A binder for this site on the DNA-deoxyinosine glycosylase of Mycobacteriaceae has to meet mixed chemistry in a small space. A helix presents a glutamate beside a few small nonpolar side chains, while the neighboring loops carry serines, an asparagine and arginines.

The target sequence is: MTEPMREGLPPVVGEDSRVLILGSFPSECSLVAGEYYANRRNQFWQLMAALHDVDVDLPYRERVDALTDRGVALWDVVHSCRRAGSLDAKIDKATLTVNDFGPLFARHPGIRRIFVNGLTAFDLFEAKVQTELPAVRLPSSSGALPMSFADKLDRWREVV

The starting design, a helical minibinder of 64 residues, is: QEFTLEDKREIYRAAQRTFDRLEREFARQGLDEARAELNRLRDEFFEEFENGNYQELYEKYVGR

Predicted structure:
């Protein structure tokens, strides 16, 4: 049997969200845990600790609440796809669908800025998502990206 | 045998419970070097899990 079609995670959003951070599609760890950026080798939560003073040692729900209280929403570009493993390069592009951002932006009109986590997510966003909101590409939060944490943090400061 | 999402979840949760138990034990004993080794083991788990090595991980964290 081929890899099953996988659906991504629901958006994390608060009443007063102002910024949306988008990845490509959740890693296998994230799908299994039901949590954004569950793989501890990913630096996303360390970046949020530095930028928004989120305590990385809190349980996931409390970390998420801290982010949404700071106006940060989370989602991904891809709604569903087949993928062997967790690498973005393994996304079967013939099977993917993208999330529909229209309803999200309509329900949360305070979202005015989009940050796209990594090149794969950004390329998919540019190709498939229709919006007039400004979008900025960020270097991937993945620990596999050969960029120092300090340099990554400098690029991610715009999220604040 | 293929691993379903529920099988993968079982592996993931068993590993996290093992790491959490060891972290609390090492912290209570003040064994900072052992905690550093635990973090290295934790990193190996995430790498193996993302590489799809589920049979080996199942035997290590769920089996017995």
């Amino acid at each position: 049997m081929t890899e099953p079609m996988r659906e991504g995670l629901p958006p994390v959003v608060g009443e007063d969200s102002r910024v949306l951070i988008l990845g490509s599609f959740p890693s296998e760890c994230s799908l299994v845990a039901g949590e954004y950026y569950a793989n501890r080798r990913n630096q996303f939560w360390q970046l949020m600790a530095a930028l928004h003073d989120v305590d990385v040692d809190l349980p996931y729900r409390e970390r998420v609440d801290a982010l949404t209280d700071r106006g940060v929403a989370l989602w991904d570009v891809v709604h569903s796809c087949r993928r062997a493993g967790s690498l973005d390069a393994k996304i079967d592009k013939a099977t993917l669908t993208v999330n529909d951002f229209g309803p999200l932006f309509a329900r949360h009109p305070g979202i005015r800025r989009i940050f796209v986590n990594g090149l794969t997510a950004f390329d998919l966003f540019e190709a498939k998502v229709q919006t007039e909101l400004p979008a900025v590409r960020l270097p991937s939060s993945s620990g596999a990206l050969p960029m120092s944490f300090a340099d990554k943090l400098d690029r991610w400061r715009e999220v604040v | 045998q293929e691993f379903t999402l529920e099988d993968k979840r079982e592996i993931y949760r068993a590993a996290q419970r093992t790491f959490d138990r060891l972290e609390r034990e090492f912290a209570r004993q003040g064994l900072d070097e052992a905690r550093a080794e635990l973090n290295r083991l934790r990193d190996e788990f995430f790498e193996e899990f993302e590489n799809g090595n589920y049979q080996e991980l199942y035997e290590k964290y769920v089996g017995r």

All structures and outcomes described here are computed predictions, and none has been measured. Each mutant is made from the best design so far, called the template, and compared with it.

The first mutant is L5F+F49Y. Binder L5, on helix 1, grazes target V32, and F49, on helix 2, rests against target E28, C29 and V32. The mutant ranks far lower and yields no reliable binding pose. Both side chains grow, so crowding near V32 is a possible cause.

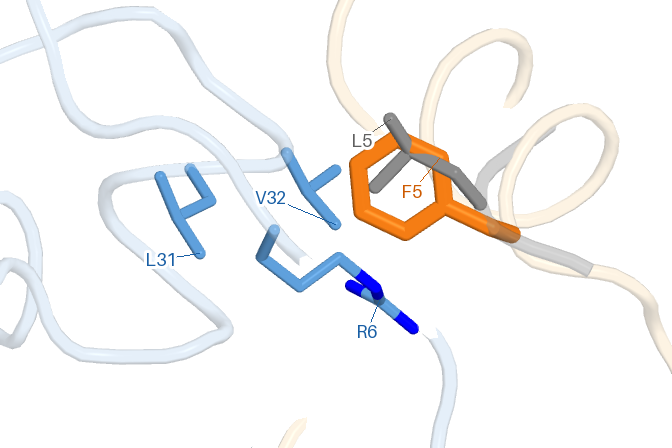
L5F is shown with the old side chain in gray, the new one in orange, and target R6, L31 and V32 in blue. Here and below, any dashes link polar atoms that lie close in one sampled model; the text goes by what most predictions agree on, which may be fewer bonds.

L5F+Y12Q+F46Y repeats the mutation at position 5 and alters two aromatics: Y12 lies on target C29, V32 and A33, and F46 on target C29, N39, R40 and R41. The calculation strongly disfavors it and cannot place the binder with confidence. Losing the ring at position 12 may uncover the nonpolar patch, though that change is not isolated.

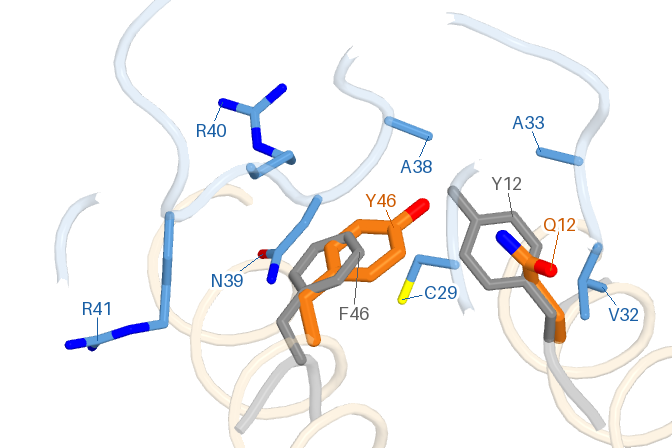
F46Y and Y12Q appear with target C29, V32, A33, N39, R40 and R41.

In L5I+E50K, the peripheral leucine changes along with E50, which hydrogen-bonds to target S27 and S86 and to the backbone of E28 and C29. This mutant ranks much worse, without a dependable pose. Lysine's side chain cannot accept hydrogen bonds as a carboxylate does, which plausibly breaks the network.

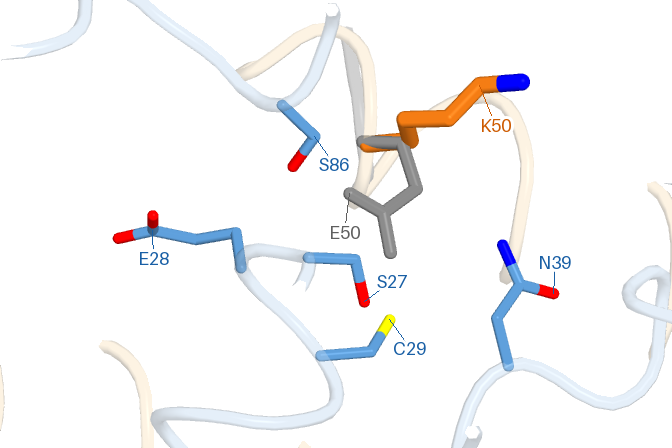
E50K is overlaid on the template's pose beside target S27, E28, C29 and S86.

R9K+R42T+E50D shortens that glutamate and replaces R9, which leans on target V32, and R42, which has no steady partner. It ranks lower. K9 stays on V32, T42 brushes target R40, and D50 keeps the glutamate's hydrogen bonds while adding others to target N39 and S86. These contacts do not explain the decline.

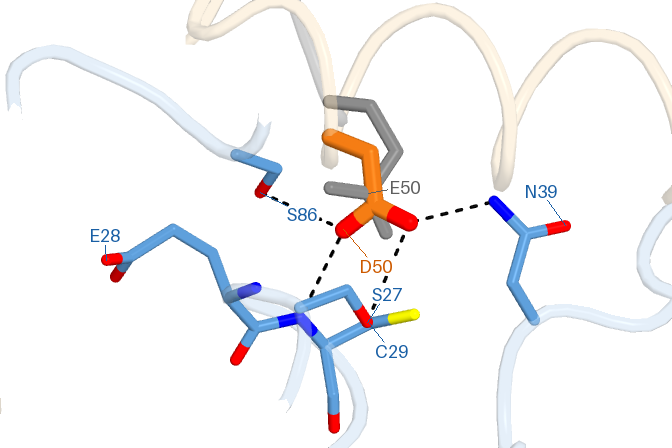
E50D is shown among target S27, E28, C29, N39 and S86.

L5A+R9Y+E50D pairs the same shortening with mutations of two residues that touch target V32. The result is a worse rank. A5 loses steady contact, Y9 only skims V32, and binder Y12 leaves target C29. D50 again adds a bond to target N39, so thinner nonpolar packing may contribute, as may the shorter acid itself.

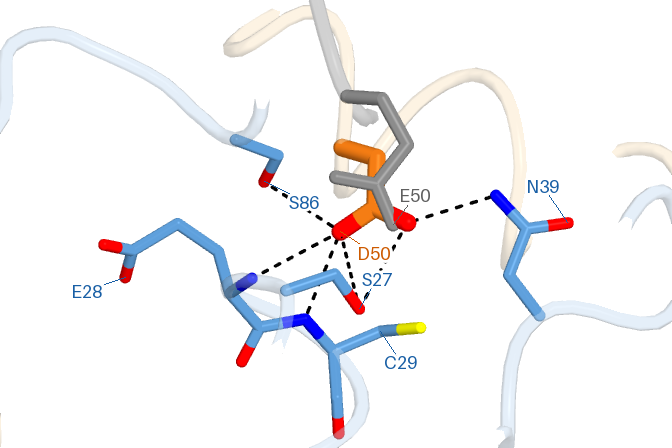
Target S27, E28, C29, N39 and S86 surround E50D.

E2Y+K8I+E47Q replaces K8, which forms a salt bridge with target E28 but lies near the like charge of target R6. E2 and E47 lightly touch target M1 and R41, respectively. The mutant ranks far lower, and no convincing complex emerges. The salt bridge may be worth more than relief from the repulsion.

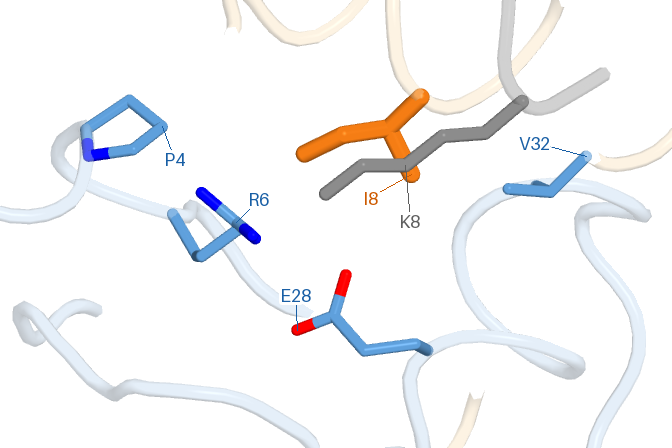
K8I is drawn with target P4, R6, E28 and V32.

L5R+D43G+E50K changes the leucine near target V32, the aspartate lying against target R41, and the hydrogen-bonding glutamate. It is heavily disfavored, and its pose is uncertain. Charge reversal at position 50 is again a suspect, although glycine could also loosen helix 2.

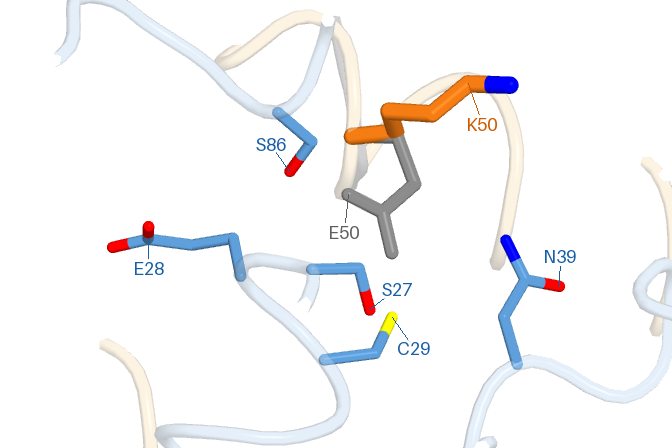
E50K, superimposed on the template's pose, sits by target S27, E28, C29 and S86.

With E2F+K8L+F46N, the affected contacts are E2 with target M1, K8 with E28, and F46 with C29 and the loop from N39 to R41. The rank is far worse, and no trustworthy pose results. Like isoleucine, leucine at position 8 cannot form the salt bridge, so the effect of N46 cannot be read separately.

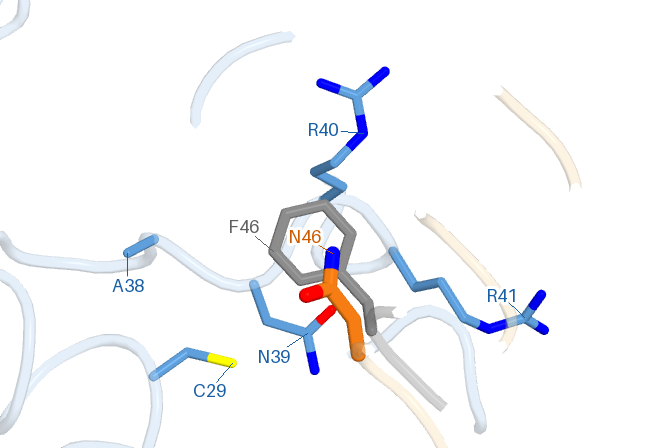
F46N is shown against target C29, A38, N39, R40 and R41.

D43E+F46Y+E50Y enlarges three helix 2 residues that together span the target surface from R41 across C29 to S86. It ranks much lower, with the binder's placement unresolved. A bulky, neutral tyrosine probably cannot stand in for the carboxylate at position 50.

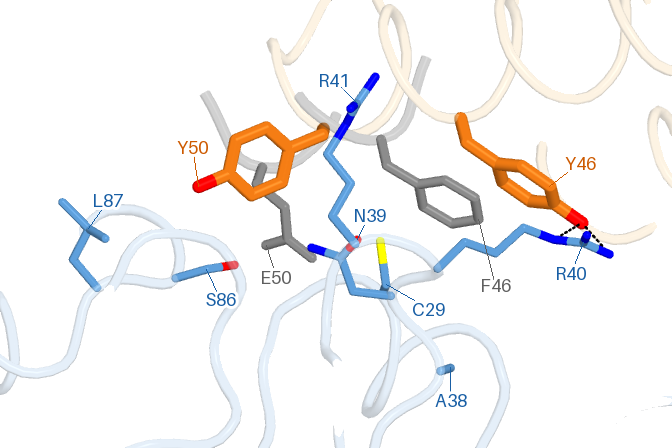
E50Y and F46Y appear beside target C29, N39, R40, R41 and S86.

F46Q+E47D+N53R replaces the ring lying on the target's N39 to R41 loop, the glutamate grazing R41, and a binder loop residue with no steady contact. Its rank is essentially unchanged, and the template is retained. Q46 hydrogen-bonds to target N39 and the R40 backbone, D47 forms a salt bridge with R41, and binder D43 gains one with R40. R53 finds no lasting partner. The polar gains may roughly offset the lost aromatic packing.

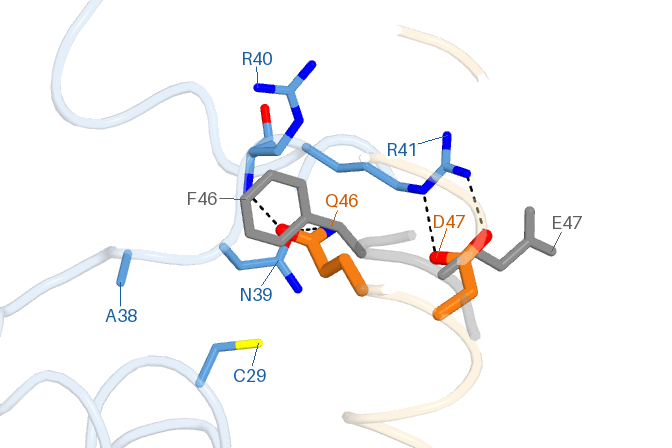
F46Q and E47D are drawn with target C29, N39, R40 and R41.

D43W+F46I+E50S again changes the helix 2 residues facing target R41, C29 and S86. The calculation disfavors it sharply and finds no credible pose. Serine is probably too short to maintain the E50 network, and tryptophan removes an acid beside the target's arginines.

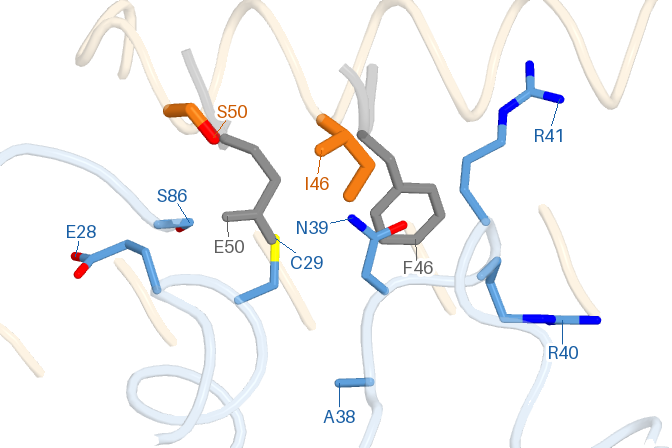
E50S and F46I are shown near target E28, C29, N39, R40 and S86.

L5V+Y12F trims the leucine beside target V32 and removes the hydroxyl from the tyrosine covering C29, V32 and A33. The mutant ranks lower. V5 now brushes target R6, while F12 keeps the tyrosine's partners, leaving no clear explanation in the contacts.

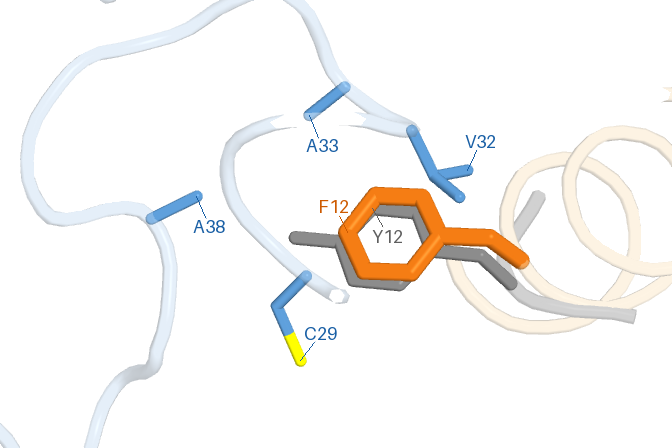
Y12F faces target C29, V32, A33 and A38.

E2F+Y12F combines the same ring change with a mutation of the residue grazing target M1. It too ranks worse, although both positions keep their contacts. The shared Y12F hints that the hydroxyl matters, perhaps by keeping the ring's edge solvated, but neither mutant tests it alone.

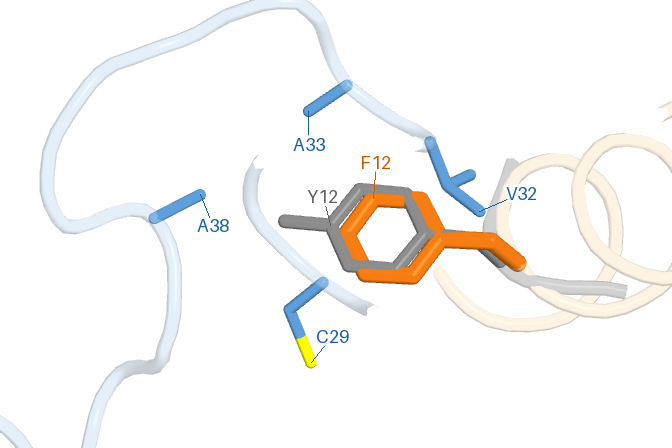
Target C29, V32, A33 and A38 are drawn around Y12F.

E47D+F49V shortens the acid near target R41 and shrinks the ring resting on target E28, C29 and V32. This mutant ranks higher and becomes the template. D47 forms a salt bridge with R41, and V49 still touches E28 and C29. Binder Y54 now lies against E28 and hydrogen-bonds to it, and K8 reaches V32, although Y12 leaves C29. The smaller valine may let its neighbors approach, but the two mutations share the credit.

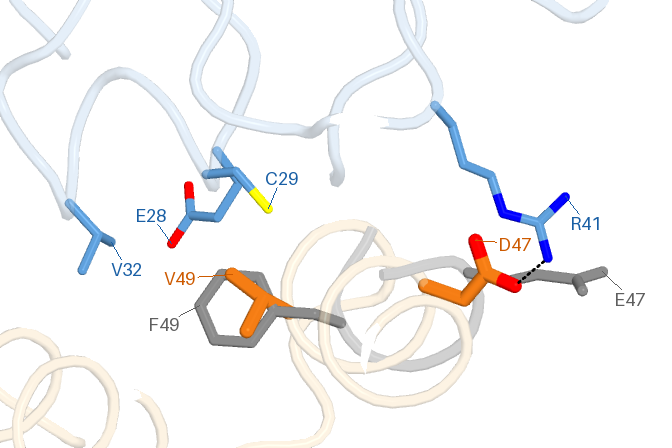
F49V and E47D appear with target E28, C29, V32 and R41.

D43N+Y54H neutralizes the aspartate against target R41 and replaces the helix 3 tyrosine bonded to target E28. It is disfavored. N43 remains against R41, but H54 scarcely reaches E28, suggesting that histidine is too short to keep the hydrogen bond.

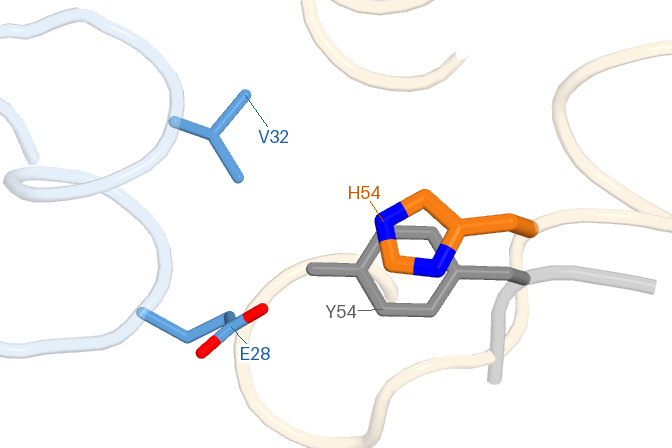
Y54H is shown beside target E28 and V32.

R9K+F46S+G63L alters each helix. R9 touches target V32 and bonds to its backbone, F46 covers target C29, N39 and R40, and G63 has no steady contact. The calculation favors this mutant, which is carried forward as the template. S46 hydrogen-bonds to N39 and the R40 backbone, K9 retains only the packing on V32, and L63 stays off the interface. Binder E50 now rests on N39 but loses its bonds to that residue and the E28 backbone. A small hydroxyl plausibly suits this polar loop, although L63 could also stabilize its helix.

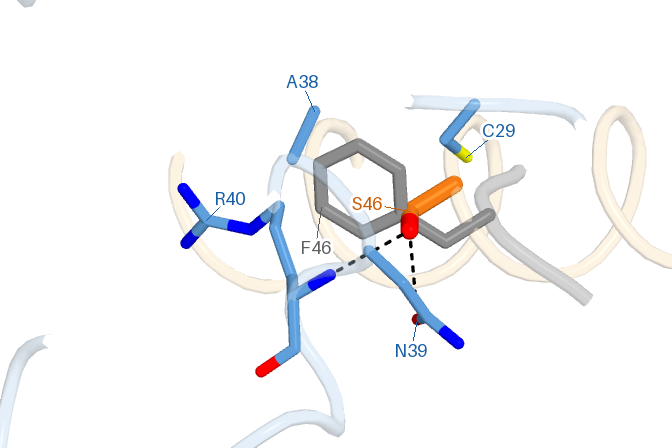
F46S is drawn with target C29, A38, N39 and R40.

S46F+E50D restores the ring in place of the serine bonded to target N39 and R40, and shortens the acid bonded to target S27, C29 and S86. It ranks far lower. F46 packs against C29, N39 and R40 without the serine's hydrogen bonds, and the template's salt bridge from D43 to R40 disappears. D50 adds hydrogen bonds, but they apparently do not compensate.

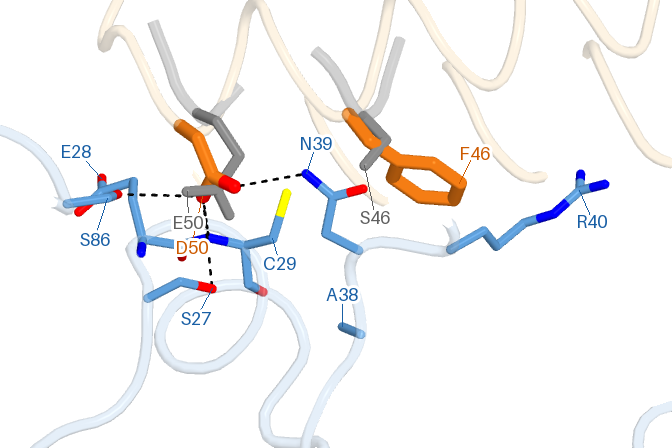
E50D and S46F are shown among target S27, E28, C29, N39, R40 and S86.

R24A+N39S+S46F replaces the same loop-bonded serine while keeping E50. Binder R24 has no steady contact, and the binder's own N39 just reaches target R40. The mutant ranks worse. A24 and S39 lie off the interface, and F46 again trades hydrogen bonds for packing. Binder D43 loses its R40 salt bridge and settles against R41, though K9 and E50 regain bonds to the target backbone. Both reversions point toward serine over phenylalanine.

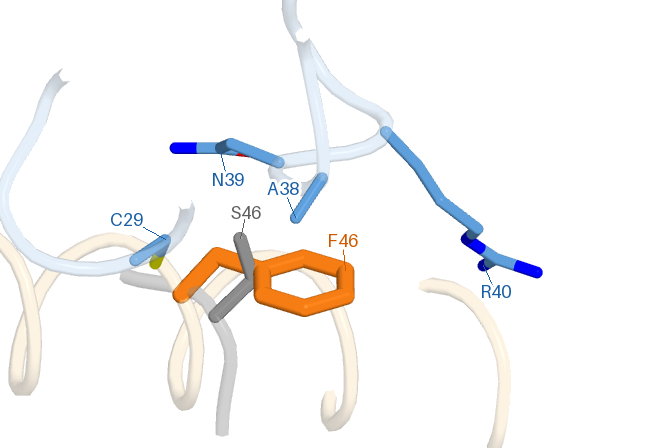
S46F faces target C29, A38, N39 and R40.

K9Q+Y12A changes the lysine on target V32 and the tyrosine covering V32 and A33. It is strongly disfavored by the calculation. Q9 keeps its contact and binder E50 regains a bond to the E28 backbone, but A12 hardly meets V32 and no longer reaches A33. Loss of the ring's nonpolar cover is the likeliest cause.

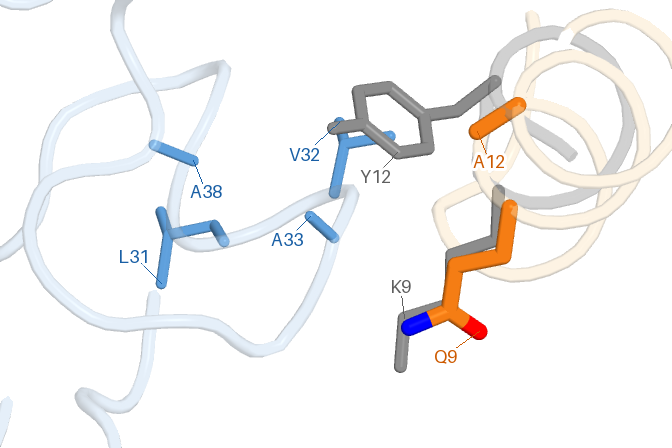
Y12A and K9Q appear with target L31, V32, A33 and A38.

The best design overall carries R9K+F46S+E47D+F49V+G63L. It ranks far higher than the starting design, and its interface is predicted with confidence.

Its sequence is: QEFTLEDKKEIYRAAQRTFDRLEREFARQGLDEARAELNRLRDEFSDEVENGNYQELYEKYVLR

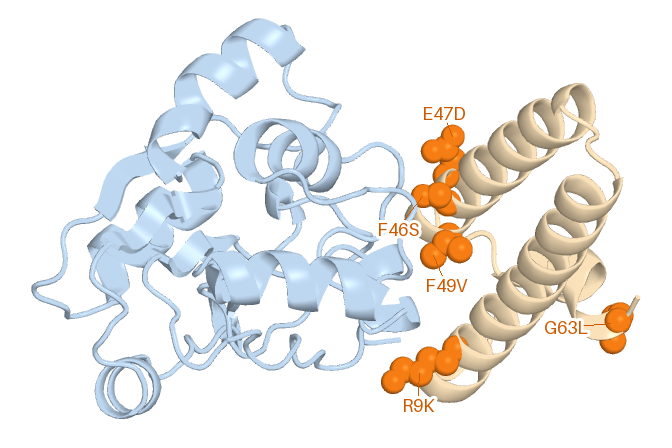
The whole final complex is shown with the target in pale blue, the binder in pale orange, and side chains that differ from the start as orange spheres.

The predictions favor a binder that covers the target's small nonpolar patch and meets the surrounding groups with polar side chains. On helix 1, that means tyrosine at position 12 over target V32 and A33, a long side chain such as lysine at 9 against V32, and lysine at 8 paired with target E28. On helix 2, glutamate at 50 bonds to target S27, S86 and the C29 backbone, serine at 46 bonds to target N39 and the R40 backbone, and aspartates at 43 and 47 pair with R40 and R41. A compact valine at 49 and a tyrosine at 54 complete the contacts around E28.

Mutants are disfavored when they remove the charge at 8, replace the tyrosine at 12 or 54, return phenylalanine to 46, or substitute E50, even with an aspartate that makes more modelled hydrogen bonds. Because every mutant combines mutations, these preferences are inferences, best supported at positions 12 and 50, where several different mutants agree.